Biochemist: The target is a DUF1667 domain-containing protein from Eubacteriales: MSGLNTSLTCILCPMSCVLELTVEDGRVIQLSGNNCKLGPTYAEKEMINPTRTLTTTVEIEGARIARLPVKTQGEIPKSMILECIRDIGRIKVKAPIRRGEVVLENVAGTGINVIATRDLS

The starting minibinder is: SSYYNYGVDVDEDGQLHMYVQDKDGNVKEQPLSEKGKEILKKLAKENPGIEVDEFLALAAEALSEFMRRQ

Structure prediction before any mutation:
Amino acid sequence: MSGLNTSLTCILCPMSCVLELTVEDGRVIQLSGNNCKLGPTYAEKEMINPTRTLTTTVEIEGARIARLPVKTQGEIPKSMILECIRDIGRIKVKAPIRRGEVVLENVAGTGINVIATRDLS
Amino acid sequence: SSYYNYGVDVDEDGQLHMYVQDKDGNVKEQPLSEKGKEILKKLAKENPGIEVDEFLALAAEALSEFMRRQ
């Protein structure tokens, strides 16, 4: 289950370096700008209806900071990410907010809610 | 600065995908600048063992704050 996140295999590209996140058991082990990658494997893996959990922020009033981190509560289609960010970007919330509180229902018609990832007061 | 907010996801290969939103609400996928990469690498070094969701939240916040100050 977590084994797929134990190490990132770079798609090697001789002319390009990308940021890669190494994850183990849901925890970040390393973020690296690995060696140049070769080949098209990355694009190939995105050919089938890929889904993602999206993380972004919304504006918050009445808190110590101006942006509240939020995420989709579940995966959304990759093709919907830009529209989801547009919908989320319209949201303004007021403190206090609790971690897990829904800040937007059914983002971009995906059936997926957007929730706060931090308590903020 | 023309950018107001950032979004992030991580694909199955562990690669970060970054998205930028301007003040008009337009959104596009955009690779990080060298400065953006430095910011995220510093966050990862400062937060060893951080959970992925928490790291992504810090990343989105840090990039948004950096661009707001430009």
């Amino acid at each position: 289950m977590s084994g797929l996140n134990t190490s990132l295999t770079c798609i090697l590209c001789p002319m390009s370096c990308v940021l890669e996140l190494t994850v183990e058991d849901g925890r970040v082990i390393q973020l690296s700008g690995n060696n140049c990658k070769l080949g098209p494997t990355y694009a190939e893996k995105e050919m089938i209806n890929p889904t993602r959990t999206l993380t972004t922020t919304v504006e918050i009033e009445g808190a110590r900071i101006a942006r509240l981190p939020v995420k989709t509560q579940g995966e959304i289609p990759k093709s919907m990410i830009l529209e989801c960010i547009r919908d989320i970007g319209r949201i303004k919330v007021k403190a206090p907010i609790r971690r897990g509180e829904v800040v937007l229902e059914n983002v971009a018609g995906t059936g997926i809610n957007v929730i706060a990832t931090r308590d903020l007061s | 600065s023309s950018y107001y907010n950032y979004g992030v996801d991580v694909d199955e290969d562990g690669q970060l995908h970054m998205y930028v939103q301007d003040k008009d609400g337009n959104v596009k996928e955009q690779p990080l600048s060298e400065k953006g990469k430095e910011i995220l690498k510093k966050l990862a070094k400062e937060n060893p063992g951080i959970e992925v969701d928490e790291f992504l939240a810090l990343a989105a916040e840090a990039l948004s704050e950096f661009m707001r100050r430009q």

Structural biologist: Every structure and binding effect here is computed, not measured.

Biochemist: The first trial is Val27→Ala/Lys28→Glu, in the binder's third strand. Val27 rests on target Leu82, Ile85 and Arg86, while Lys28 grazes Leu82. Is the predicted binding tighter or looser?

Structural biologist: Much tighter in the prediction, so both replacements carry forward. Ala27 keeps the Ile85 contact, and Glu28 still grazes Leu82. A smaller residue may fit this target helix better, but the charge reversal could matter too.

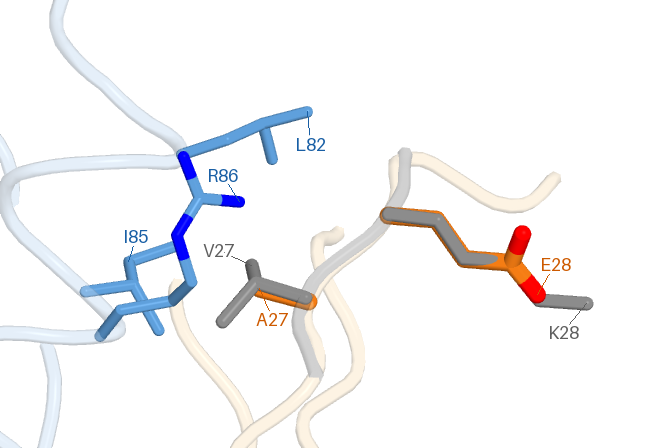
Val27→Ala/Lys28→Glu by target Leu82, Ile85 and Arg86, with old side chains gray, new ones orange and target residues blue. The close-ups each come from a single predicted structure, whose polar contacts are dashed; a bond that most other predictions lack is treated as absent in the text.

Biochemist: Next is Glu12→Phe/Glu54→Gln/Phe55→Lys/Leu56→Asp. The glutamates pair with target Arg52 and Arg99. In the binder's second helix, Phe55 meets target Leu21, Val28 and Leu31, and Leu56 meets Thr55. Is this predicted to be beneficial?

Structural biologist: No, highly detrimental, with no reliable pose. Losing salt bridges and putting charges into hydrophobic packing could both contribute.

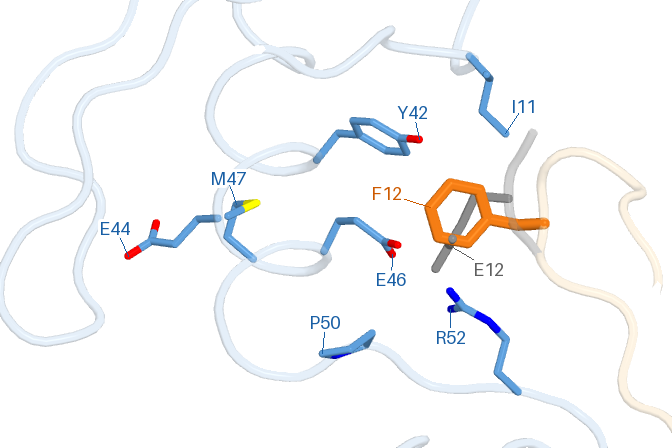
Glu12→Phe near target Tyr42, Glu46 and Arg52.

Biochemist: Take Asp13→Asn/Leu56→Val. The loop residue Asp13 touches target Lys37 and sits near the like-charged Glu44; Leu56 lies against target Thr55. Is it worth pursuing?

Structural biologist: No, predicted binding is far worse, and the placement is uncertain. Neutralizing Asp13 should ease repulsion, so I suspect valine, which is shorter and less suited to helices.

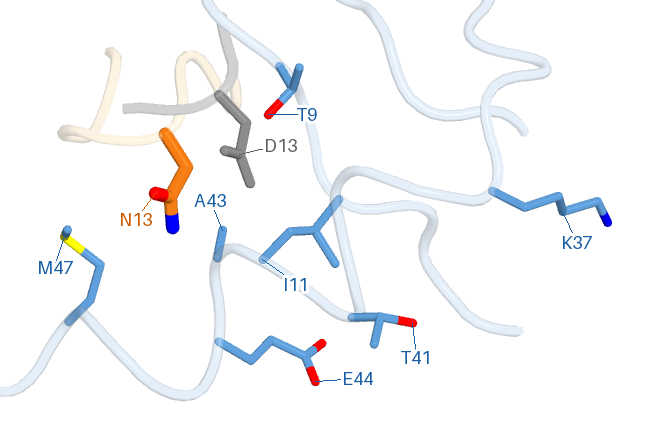
Asp13→Asn near target Lys37 and Glu44.

Biochemist: In Val10→Pro/Gln15→Asn, first-strand Val10 contacts target Leu21, and second-strand Gln15 contacts target Val18. Do the predictions say tighter or looser?

Structural biologist: Far looser, without a trustworthy pose. Proline lacks a backbone NH and may disrupt the strand, while asparagine has less reach.

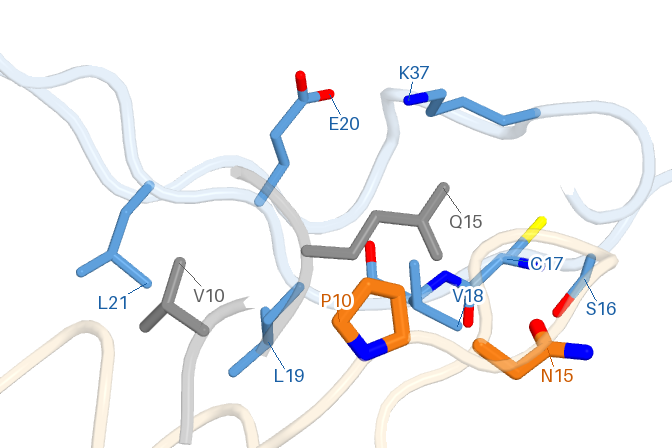
Val10→Pro/Gln15→Asn, superposed on the earlier design, near target Val18 and Leu21.

Biochemist: Consider Asp11→Glu/Lys37→His/Glu51→Phe/Ala60→Tyr. Asp11 skims target Arg52. The binder's first-helix Lys37 touches target Leu19 and hydrogen-bonds to the Cys17 backbone. Glu51 pairs with target Arg27, and Ala60 sits against Thr56. Is a benefit predicted?

Structural biologist: No, a large loss, and no dependable complex emerges. Tyrosine may not fit where alanine does, and phenylalanine cannot form the salt bridge, but neither is tested alone.

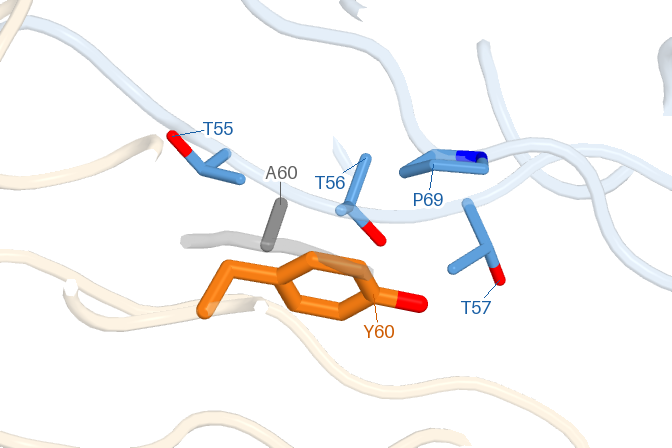
Ala60→Tyr near target Thr55, Thr56 and Pro69.

Biochemist: Now Asp13→Lys/Ile50→Val/Glu61→Met/Ser64→Thr. Asp13 is near target Lys37 and Glu44, and Ile50 pairs its backbone with target Val28. In the second helix, Glu61 contacts target Pro69 and Arg118, and Ser64 brushes Thr57. Is this one worth pursuing?

Structural biologist: Yes, it is predicted to bind better and becomes the best design so far. Met61 gives up the Arg118 salt bridge but spreads over target Thr57, Arg67 and Pro69. Val50 keeps the backbone pairing, Lys13 grazes target Lys45, and Thr64 grazes Thr57 and Arg67. Broader packing and less repulsion from Glu44 may outweigh the losses, which include binder Glu54's bridge to target Arg99.

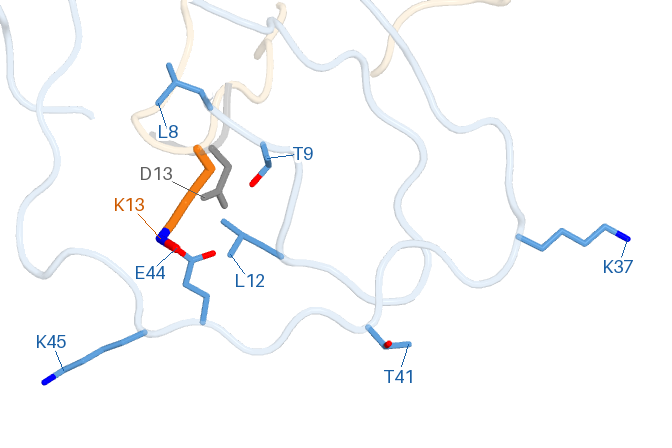
Asp13→Lys near target Lys37, Glu44 and Lys45.

Biochemist: Then Asn5→Gly/Phe55→Tyr. First-strand Asn5 hydrogen-bonds to target Thr56 and Thr57, and Phe55 covers target Leu21, Val28 and Leu31. Is the modelled binding tighter or looser?

Structural biologist: Much looser, and the binder shifts. Gly5 loses those hydrogen bonds and only skims target Arg67, while Tyr55 keeps Leu21 and Val28 but loses Leu31. The missing amide or a hydroxyl in a greasy patch could be responsible.

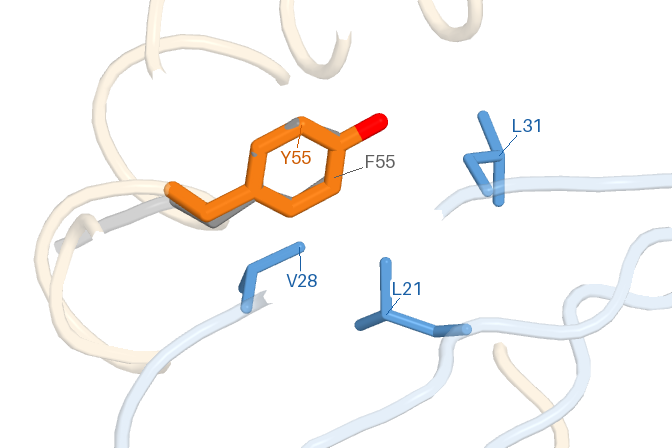
Phe55→Tyr near target Leu21, Val28 and Leu31.

Biochemist: What about Asn5→Ser/Val8→Trp? Asn5 bonds to those same threonines, and Val8 pairs its backbone with target Thr55. Do the predictions call it beneficial?

Structural biologist: No, strongly detrimental, with no convincing pose. Serine may be too short to replace asparagine, and tryptophan may crowd the paired strands.

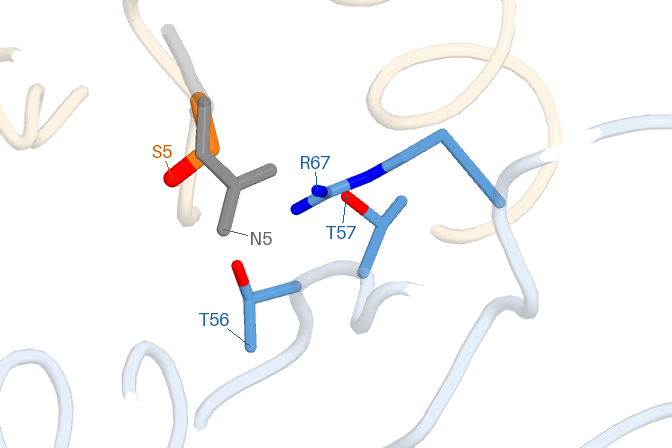
Asn5→Ser near target Thr56, Thr57 and Arg67.

Biochemist: Next comes Gln21→Tyr/Lys37→Arg/Phe55→Leu/Leu56→Phe. Second-strand Gln21 touches target Ile85 and hydrogen-bonds to its backbone. Binder Lys37 lies on target Leu19, Phe55 on the Leu21 patch, and Leu56 on Thr55. Is it worth pursuing?

Structural biologist: No, it is expected to bind far worse, and its position is unresolved. Positions 55 and 56 stay hydrophobic, so shape may matter there, though the other replacements cloud that inference.

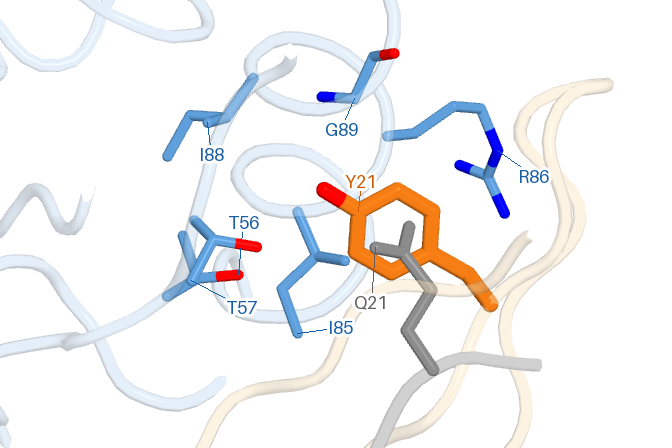
Gln21→Tyr near target Ile85, Arg86 and Gly89.

Biochemist: In Tyr6→Arg/Met61→Leu, first-strand Tyr6 bonds to target Thr56 through its backbone, and Met61 covers target Thr57, Arg67 and Pro69. Tighter or looser, as computed?

Structural biologist: Neither; predicted affinity is about level with the best design so far, which stays. Arg6 keeps the backbone bond and Leu61 has the same partners, which probably explains the tolerance.

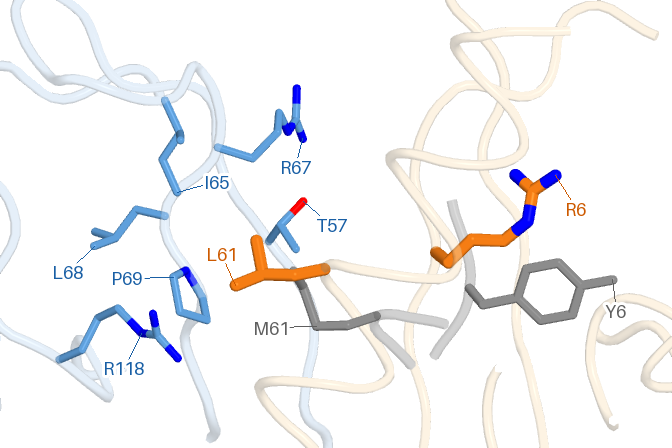
Tyr6→Arg/Met61→Leu, with target Thr57, Arg67 and Pro69.

Biochemist: Take Ala27→Pro/Leu32→Met. Ala27 now touches target Leu82 and Ile85, and the loop residue Leu32 touches target Leu19. Is this beneficial in the model?

Structural biologist: No, it is predicted to be detrimental. Both keep their partners, and Pro27 and binder Asn26 also reach target Arg86. These contacts don't explain the decline; proline may strain the strand.

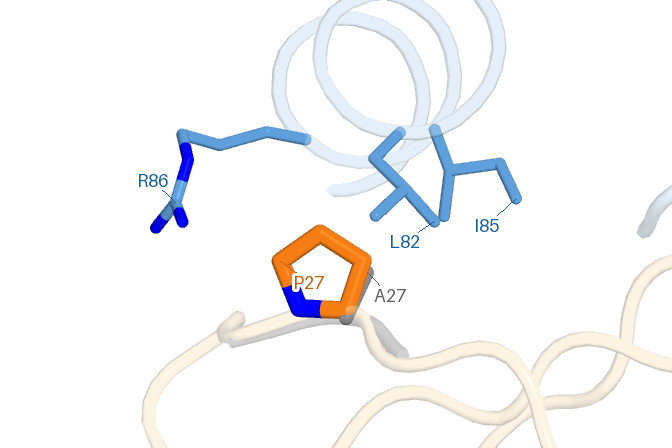
Ala27→Pro near target Leu82, Ile85 and Arg86.

Biochemist: Now Leu32→Ile/Phe66→Trp. Leu32 rests on target Leu19, while Phe66, in the second helix, has no consistent target partner. Is it worth pursuing?

Structural biologist: Yes, predicted binding improves, making this the best design so far. Ile32 still meets Leu19, and Trp66 makes no lasting target contact. The contacts offer no clear reason, though packing within the binder might improve.

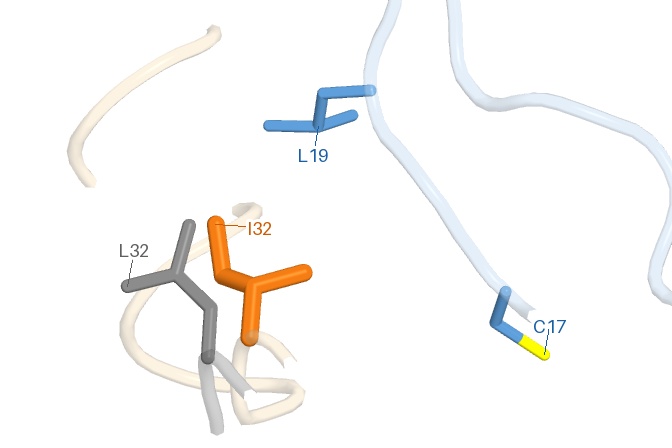
Leu32→Ile near target Cys17 and Leu19.

Biochemist: Consider Lys13→Asp/Leu16→Tyr/His17→Ile/Val52→Glu. Lys13 now forms a salt bridge with target Glu44. Leu16 pairs its backbone with target Leu19 and touches Leu21, while His17 has no regular partner. Val52 touches target Val23 and bonds to the Gly26 backbone. Is it predicted tighter or looser?

Structural biologist: Far looser. The binder moves, and none of the new residues holds a target contact. Aspartate may repel Glu44, and tyrosine and glutamate may fit these hydrophobic sites poorly.

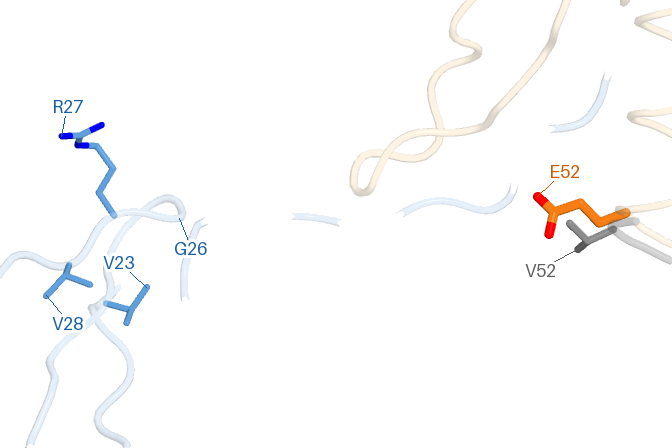
Val52→Glu near target Val23, Gly26 and Val28.

Biochemist: Then Gln15→Glu/Lys37→Glu/Val50→Ala/Glu54→Leu. Gln15, binder Lys37 and Val50 contact target Val18, Leu19 and Val28, respectively, and Glu54 now pairs with target Arg118. Is a benefit expected?

Structural biologist: No, the predicted loss is large. The pose changes, the replaced positions lose their contacts, and binder Glu12 ends up near the like-charged target Glu46. Added acids, reduced packing and the missing salt bridge are all plausible causes.

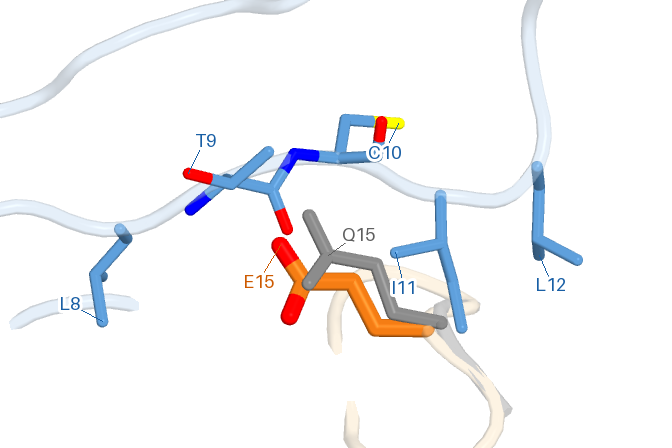
Gln15→Glu, with the designs superposed, near target Thr9, Cys10 and Ile11.

Biochemist: What about Ala27→Trp/Thr64→Gln? Ala27 lies against target Leu82 and Ile85, and Thr64 brushes target Thr57 and Arg67. Is it worth pursuing?

Structural biologist: No, computed binding is much worse, with no credible pose. Tryptophan is probably too bulky against that target helix, although Gln64 may contribute.

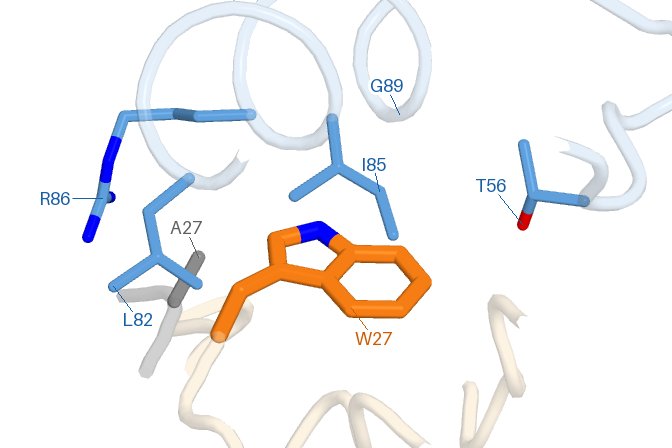
Ala27→Trp near target Leu82, Ile85 and Arg86.

Biochemist: In Gly49→Pro/Phe55→Leu, the loop residue Gly49 makes backbone hydrogen bonds with target Arg27 and Val28, and Phe55 contacts target Leu21 and Val28. Is the prediction tighter or looser?

Structural biologist: Much looser. The binder shifts, neither new residue keeps a contact, and Met61 leaves target Thr57 and Arg67. Proline may forbid the loop shape that glycine allows, and leucine may underfill the aromatic ring's site.

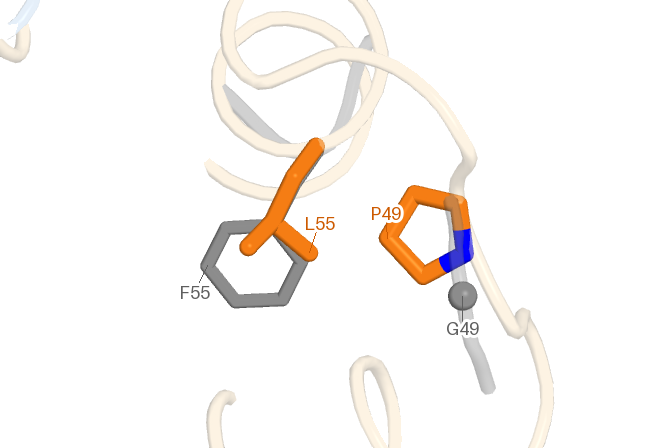
Gly49→Pro/Phe55→Leu, with the designs superposed.

Biochemist: Next is Asn5→Trp/Gly7→Ser/Lys41→Met/Arg68→Tyr. Asn5 bonds to target Thr56 and Thr57, and Gly7 skims Thr56 and its surroundings. First-helix Lys41 grazes target Leu19, Leu31 and Gly33, and Arg68 sits near the like-charged target Arg67. Is it predicted to be beneficial?

Structural biologist: No, it is highly detrimental, despite new contacts. On the target, Trp5 reaches Arg67 and Gly89, Ser7 bonds to Thr56, Met41 touches Leu31 and Ser32, and Tyr68 lies on Arg67. But the hydrogen bonds of Asn5 and the Tyr6 backbone are gone, and the extra packing apparently cannot compensate.

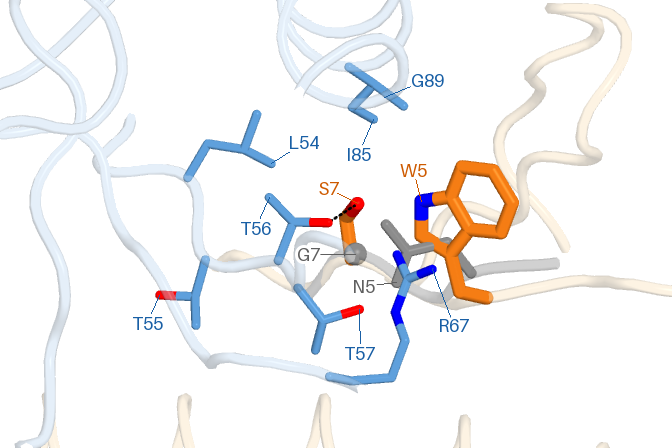
Asn5→Trp/Gly7→Ser near target Thr56, Thr57 and Arg67.

Biochemist: Which design comes out best overall?

Structural biologist: The one from the twelfth trial, carrying Asp13→Lys/Val27→Ala/Lys28→Glu/Leu32→Ile/Ile50→Val/Glu61→Met/Ser64→Thr/Phe66→Trp. It is predicted to bind far better than the start, with a confidently modelled interface.

Its sequence is: SSYYNYGVDVDEKGQLHMYVQDKDGNAEEQPISEKGKEILKKLAKENPGVEVDEFLALAAMALTEWMRRQ

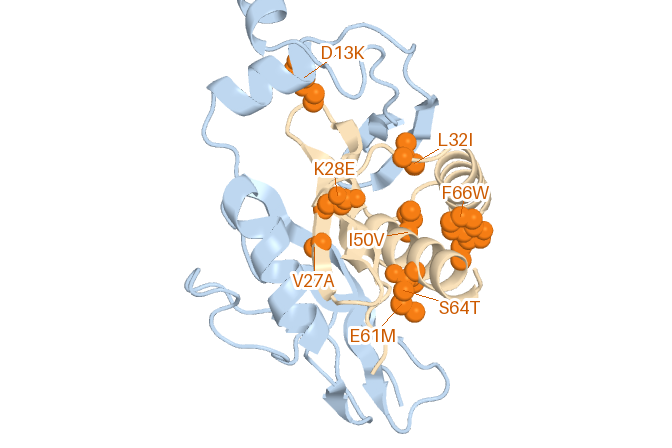
The final complex, with target pale blue, binder pale orange and side chains that differ from the start as orange spheres.

Biochemist: So what does this target want from a binder?

Structural biologist: The predictions favor backbone pairing supported by closely fitted side chains. Binder Val8 pairs with target Thr55, Gly14 and Leu16 with target Leu21 and Leu19, and Gly49, Val50 and Val52 with the target's Gly26 to Val28 stretch. Binder Asn5 adds hydrogen bonds to target Thr56 and Thr57.

For packing, they favor binder Phe55 against target Leu21 and Val28, Leu56 against Thr55, and Ile32 and Lys37 against Leu19. Small alanines suit positions 27 and 60, Tyr19 covers the target helix around Ile85, and methionine or leucine suits position 61, by target Pro69. The favored charges are complementary: binder Glu12, Lys13, Glu51, Asp53 and Glu54 meet target Arg52, Glu44, Arg27, Lys71 and Arg118, respectively.

The predictions argue against prolines in the strands or at position 49, bulk at the alanine sites, and charges in hydrophobic patches. Every variant that replaces binder Asn5, Lys37, Phe55 or Leu56 fares far worse. Since replacements always come in groups, these preferences remain inferences.